Scientist: The binder covers a mostly helical face of the regulatory protein RecX, where hydrophobic patches lie among many basic side chains.

The target is MSDNDVKIINHSITRLLARREHSRHELYSKLALKGLDPDLIKQQLALFVEKDIQSDERYVEAFIRSRVSKGQGQQRIQLDLQQHNIDEAIILKAFEVCETDFTETALEAYRKKYADKPIEDWKDKQKRMRFLQYRGFNHQQIQNTLKVVAKE

The starting minibinder is DDDDFDDDPEAFQERVREFKRRILRAIRRSAESGSPDSSKDFAMLEMILEEFEELLEEIAEEE

The predicted pose of the binder on its target:
């Protein structure tokens, strides 16, 4: 009985992790929705964590990489990660060691949206700054982007 | 959330290779540890590898 449930749990965790990194909480939630014993889910997840098959640290790294590829800045990514029940220390460490140049990411996001279209007026400039701010870039990154594109 | 991750086929292939390497590394560490629990850990990890290989066969048949 519980031996069969262990196999079902391990099967599910393995298939989910094979497709992409998952947080420990995300795996727990998906398995709990299937009606599996919560205590048994926690026991099996602990084994996957112990053997380094599951890692919240790798989940955060993969999350950041995906959001950077979509043209997002650190402020937006960090806000969204905080909503995923991840230990704040893991999030902070991930950005501390992150190799992403968010100044370059901001410029790339700008160019995808506006290409080489000149800024038309003050209202247009404010709209473009709001776009970058919404994407999660900080003030210095936004100002650098506007300075670079003005020289073109 | 699945919306937070790309559906890029090349990213998926790299994930699959990385996951297999991680399972095999864990198996190697279990075999080298010599602890009383190593035989149970080894059996669990072999089952995980079997589940992973079955998933790959299913994906290949669907495509």
């Amino acid at each position: 009985m519980s031996d069969n449930d262990v196999k079902i749990i391990n099967h599910s965790i393995t298939r989910l992790l094979a497709r992409r990194e998952h947080s420990r909480h995300e795996l727990y939630s998906k398995l709990a929705l299937k009606g599996l014993d919560p205590d048994l889910i926690k026991q099996q997840l602990a084994l996957f964590v112990e053997k380094d098959i599951q890692s919240d640290e790798r989940y955060v790294e993969a999350f950041i990489r995906s959001r950077v590829s979509k043209g997002q800045g650190q402020q937006r990514i960090q806000l969204d990660l905080q909503q995923h029940n991840i230990d704040e220390a893991i999030i902070l460490k991930a950005f501390e060691v992150c190799e992403t140049d968010f100044t370059e990411t901001a410029l790339e996001a700008y160019r995808k949206k506006y290409a080489d279209k000149p800024i038309e007026d003050w209202k247009d400039k404010q709209k473009r700054m709001r776009f970058l701010q919404y994407r999660g870039f900080n003030h210095q990154q936004i100002q650098n982007t506007l300075k670079v594109v003005a020289k073109e | 959330d699945d919306d937070d991750f790309d559906d890029d086929p090349e990213a998926f292939q790299e994930r699959v290779r990385e996951f297999k390497r991680r399972i095999l590394r864990a198996i190697r560490r279990s075999a080298e540890s010599g602890s009383p629990d190593s035989s149970k850990d080894f059996a669990m990890l072999e089952m995980i590898l079997e589940e992973f290989e079955e998933l790959l066969e299913e994906i290949a048949e669907e495509e």

How do they meet?

Colleague: The binder uses an acidic N-terminal loop and two helices. All structures and outcomes here are computed predictions, not measurements. Residues are the binder's unless I call them the target's.

Scientist: How would you categorise the first step, R15→Y/F19→W/M44→R?

Colleague: As strongly affinity-reducing in the prediction. In helix 1, Y15 gains contacts, but W19 loses F19's hold on target T14 and A18, perhaps through excess bulk. In helix 2, R44 adds a hydrogen bond to target Q44. The start remains the working design, which only an improvement replaces.

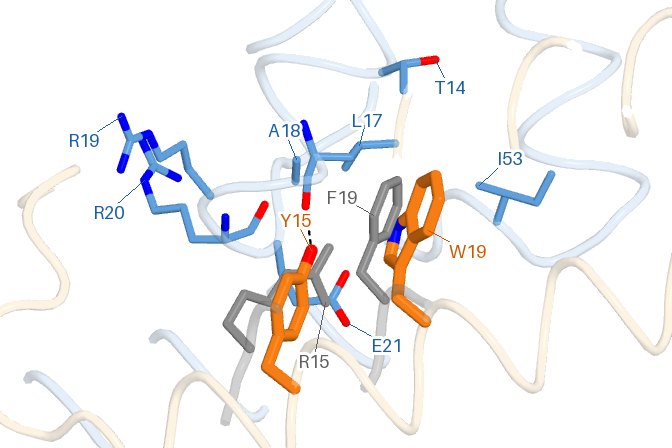
R15→Y and F19→W, old side chains gray and new orange, beside target T14, L17, A18 and I53 in blue. Only one of the repeated predictions is pictured each time, with dashes for its possible hydrogen bonds; the text follows the consensus of the predictions, so the two can differ.

Scientist: Would D6→T/D41→Y lose grip?

Colleague: Yes, its predicted grip loosens greatly. Y41 in helix 2 lies against target L47, E50 and K51 but forfeits the salt bridge to that lysine, which may matter more. Loop position 6 loses only glancing contacts.

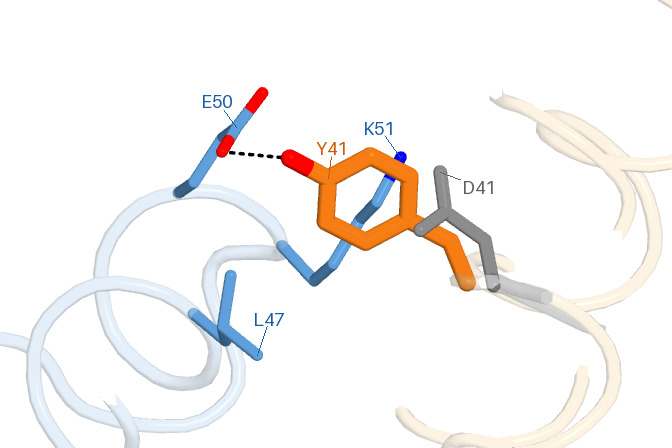
D41→Y beside target L47, E50 and K51.

Scientist: Can D2→P/R22→K out-bind the working design?

Colleague: No, it is predicted to fall short. Proline removes the loop's salt bridges to target R20 and K30. K22 in helix 1 pairs with target E21 but gives up arginine's packing against target D52, I53 and R58.

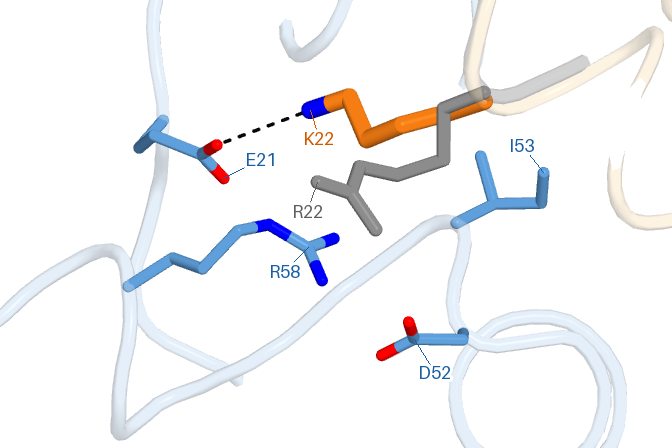
R22→K beside target E21, D52, I53 and R58.

Scientist: Is D1→E/D4→N/E58→L likely to harm binding?

Colleague: Yes, harm is predicted. N4 loses the loop's salt bridge to target R67, and L58 loses one from helix 2 to target R15. Position 1 stays peripheral, so those missing charges are the likelier cause.

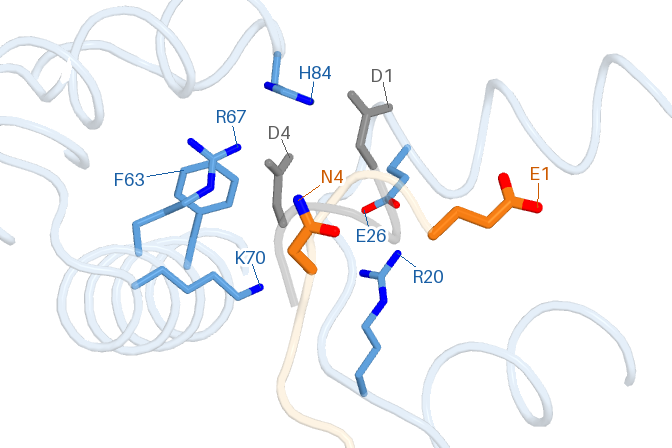
D4→N and D1→E near target R20, F63 and R67.

Scientist: Where does L55→F/E61→A fall?

Colleague: It is modelled as affinity-enhancing and becomes the working design. In helix 2, L55 touches only target R15, whereas the broader ring also covers target A18 and R19. That probably helps, since position 61 makes no lasting contact either way.

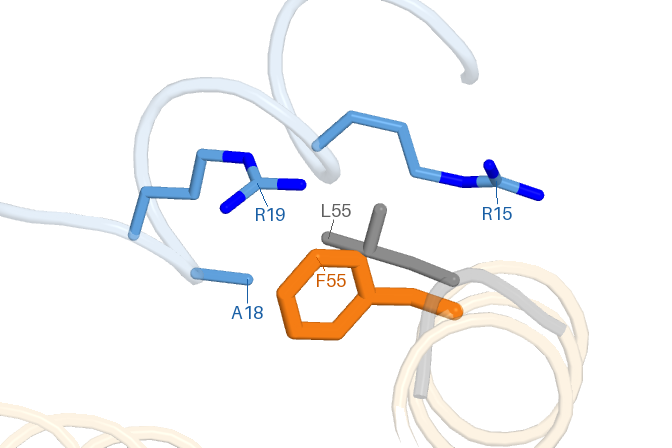
L55→F beside target R15, A18 and R19.

Scientist: Would R15→S/F19→E/R22→Y loosen the hold?

Colleague: Yes, the predicted hold weakens sharply. The binder cannot be placed reliably, so its new contacts are unknown. Putting a charge where F19 meets target L17 and I53 is a plausible cause, but all three mutations replace interface residues.

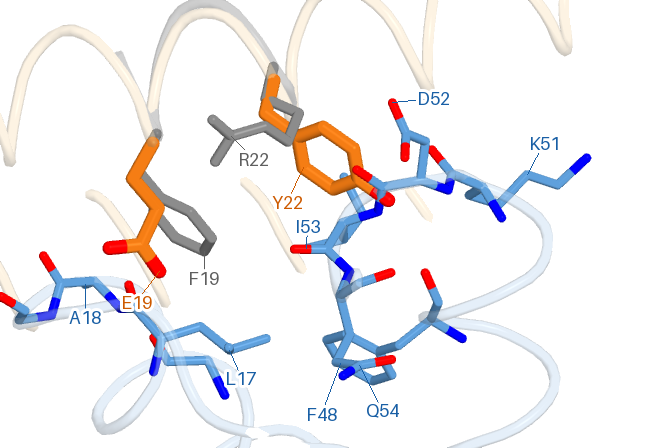
R22→Y and F19→E, overlaid on the earlier pose, near target T14, L17, D52 and I53.

Scientist: Could F5→K/F55→E beat the working design?

Colleague: No, its computed binding is weaker. K5 abandons the loop's seat against target R20, Y59, A62 and F63. E55 forms salt bridges with target R15 and R19, apparently too little to repay the loss of both rings.

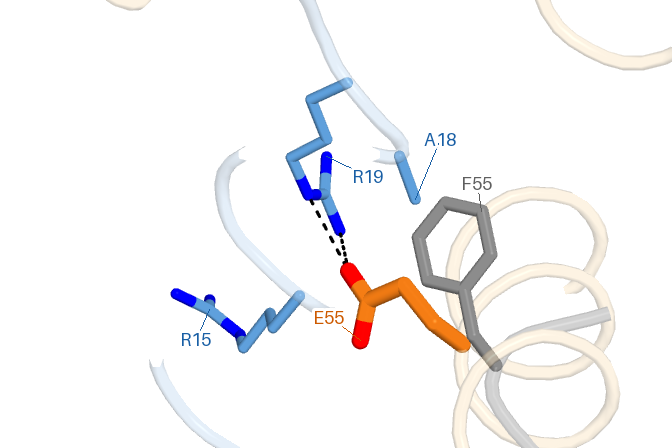
F55→E beside target R15, A18 and R19.

Scientist: Is D1→A/F12→I likely to hurt?

Colleague: Yes, it is expected to. In helix 1, I12 loses F12's contact with target R19. A1 sheds only faint contacts, though nearby D3 also loses its backbone hydrogen bond to target K70.

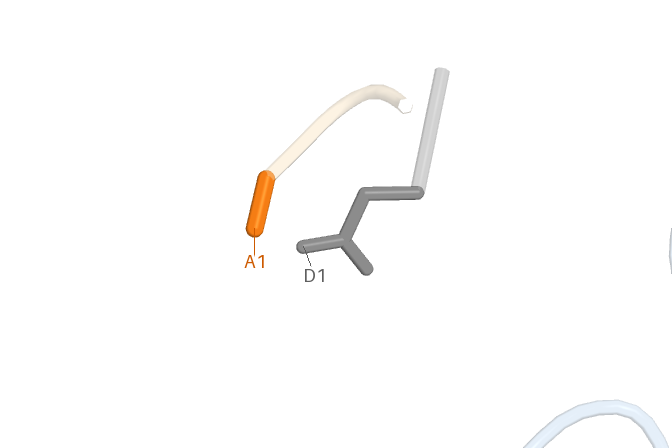
D1→A, with the old binder overlaid on the new pose and no target residue close enough to draw.

Scientist: How would you class R15→S/D37→K/E46→Q?

Colleague: As affinity-enhancing in the prediction, so all three carry forward. S15 hydrogen-bonds to the target backbone at A18, R19 and R20, where arginine reaches only the middle residue. K37 adds a salt bridge from helix 2 to target E50, while position 46 stays off the interface. Either gain could be responsible, and serine's earlier poor showing probably reflects its companions.

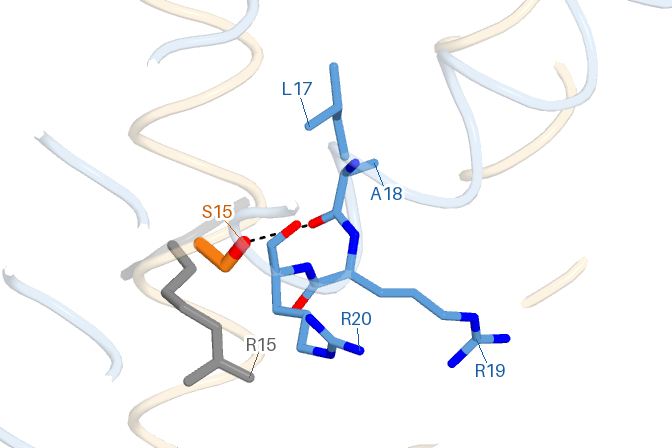
R15→S beside target L17, A18, R19 and R20.

Scientist: Would F12→L/R29→E lose grip?

Colleague: No, the modelled grip tightens, and both mutations are kept. L12 still rests against target R19, position 29 has no stable contact before or after, and R22 regains target I53. These small differences leave the gain largely unexplained.

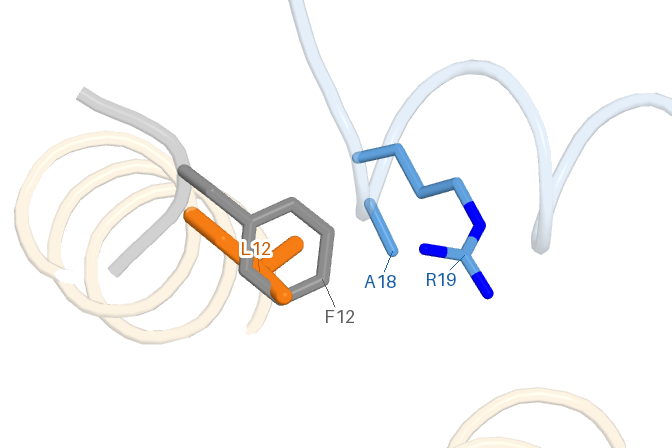
F12→L beside target A18 and R19.

Scientist: Can D4→E/E58→D out-bind that design?

Colleague: No, a tie is predicted, so neither is adopted. Both acids keep their salt bridges, to target R67 and R15 respectively, suggesting that charge matters more than length here.

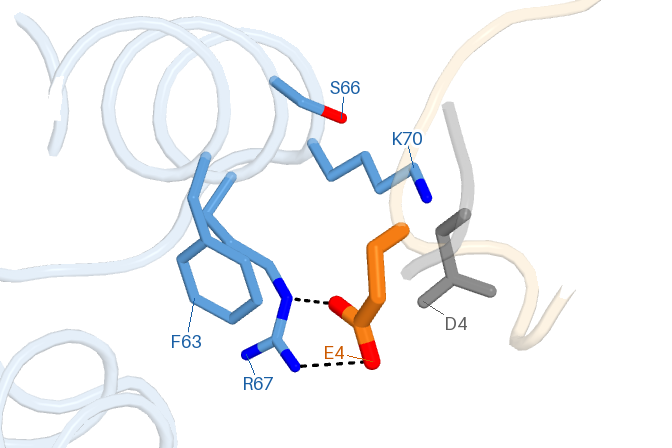
D4→E beside target F63, S66, R67 and K70.

Scientist: Should we expect harm from V16→W/D41→V?

Colleague: Yes, predicted binding weakens. Position 16 in helix 1 still hydrogen-bonds to the backbone of target A18. V41 keeps target L47 but loses the salt bridge to target K51, as tyrosine does, again suggesting that an acid suits this spot.

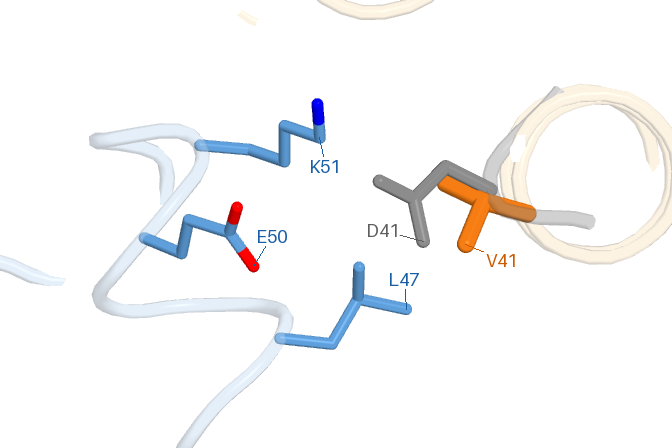
D41→V beside target L47, E50 and K51.

Scientist: Which category fits L12→I/S30→M?

Colleague: Affinity-reducing, as modelled. I12 only grazes target R19, and M30 loses serine's faint contact with target K51. Both steps with isoleucine at 12 weaken that packing, so branching near the backbone may fit poorly, though neither isolates it.

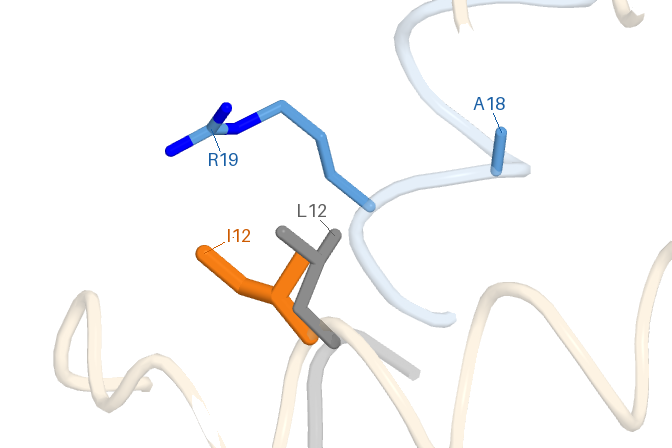
L12→I beside target A18 and R19.

Scientist: Would the grip slacken with D2→L/F52→I?

Colleague: Yes, in the prediction, and the binder shifts position. L2 trades its salt bridge to target R20 for packing around target Y59 and F63, perhaps competing with F5. In helix 2, I52 loses the ring's contact with target A18.

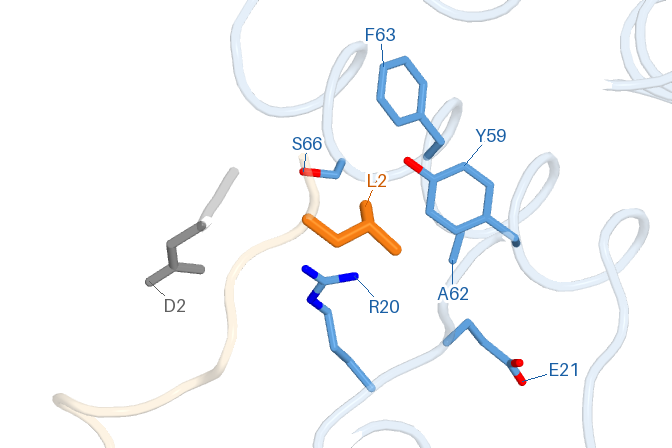
D2→L, with the old binder overlaid on the new pose, near target R20, Y59, A62 and F63.

Scientist: Can D3→E/E14→Q bind more tightly?

Colleague: No, it is computed to tie, and the working design stands. E3 gains a backbone hydrogen bond to target K70 without evident benefit, and position 14 stays clear of the target.

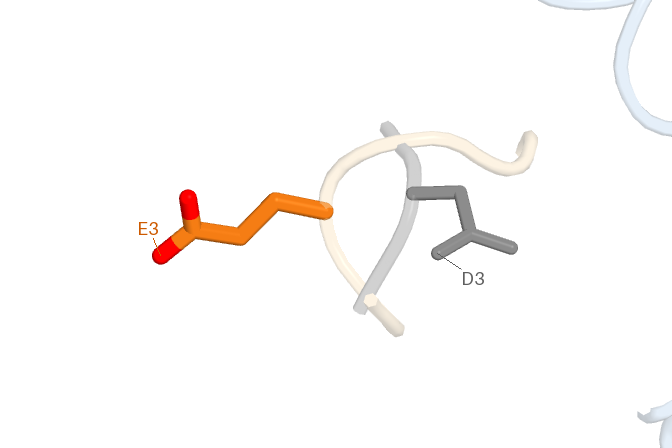
D3→E, with the old binder overlaid on the new pose and no target residue near enough to show.

Scientist: Is S15→K/E62→H likely to be harmful?

Colleague: Yes, weaker binding is predicted. K15 merely brushes the target backbone that serine hydrogen-bonds to, and H62 loses a marginal contact with target R19. A long, positive side chain may sit badly beside target R19 and R20.

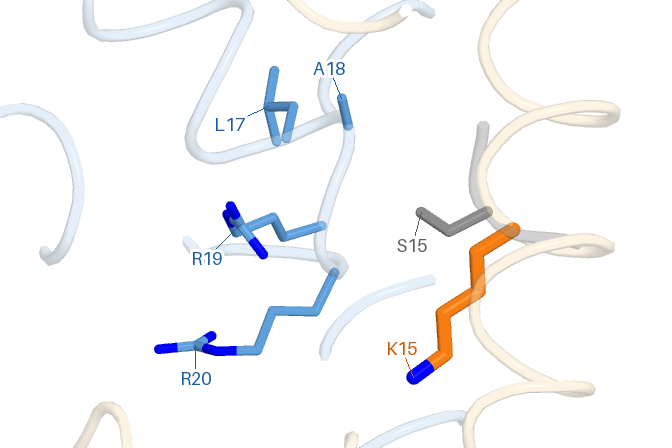
S15→K beside target L17, A18, R19 and R20.

Scientist: Which design comes out best overall?

Colleague: The one carrying F12→L/R15→S/R29→E/D37→K/E46→Q/L55→F/E61→A. It is predicted to bind far better than the start, with a confidently modelled interface.

Its sequence is DDDDFDDDPEALQESVREFKRRILRAIRESAESGSPKSSKDFAMLQMILEEFEEFLEEIAAEE

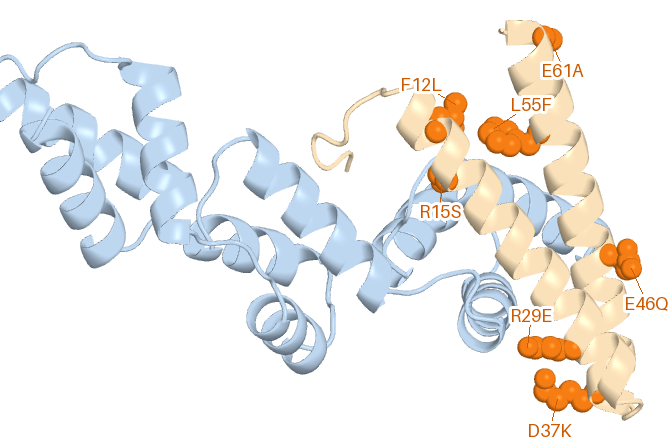
The final complex, with the target pale blue, the binder pale orange and mutated side chains as orange spheres.

Scientist: So what does this target want from a binder?

Colleague: The predictions favor phenylalanines on its hydrophobic patches: F5 against target Y59 and F63, F19 against target L17 and I53, and F52 and F55 around target A18. They favor leucine at 12 beside target R19, and a small hydrogen-bonding serine at 15 against the neighboring target backbone.

Around these, they favor matched charges: acids at 2, 4, 41 and 58 facing target R20, R67, K51 and R15 respectively, lysine at 37 facing target E50, and arginine at 22 reaching target E21 and I53.

They disfavor neutralising those acids, putting charges in place of the rings, isoleucine at 12 or 52, tryptophan at 19, and lysine at 15. Every step combines mutations, so each preference remains an inference.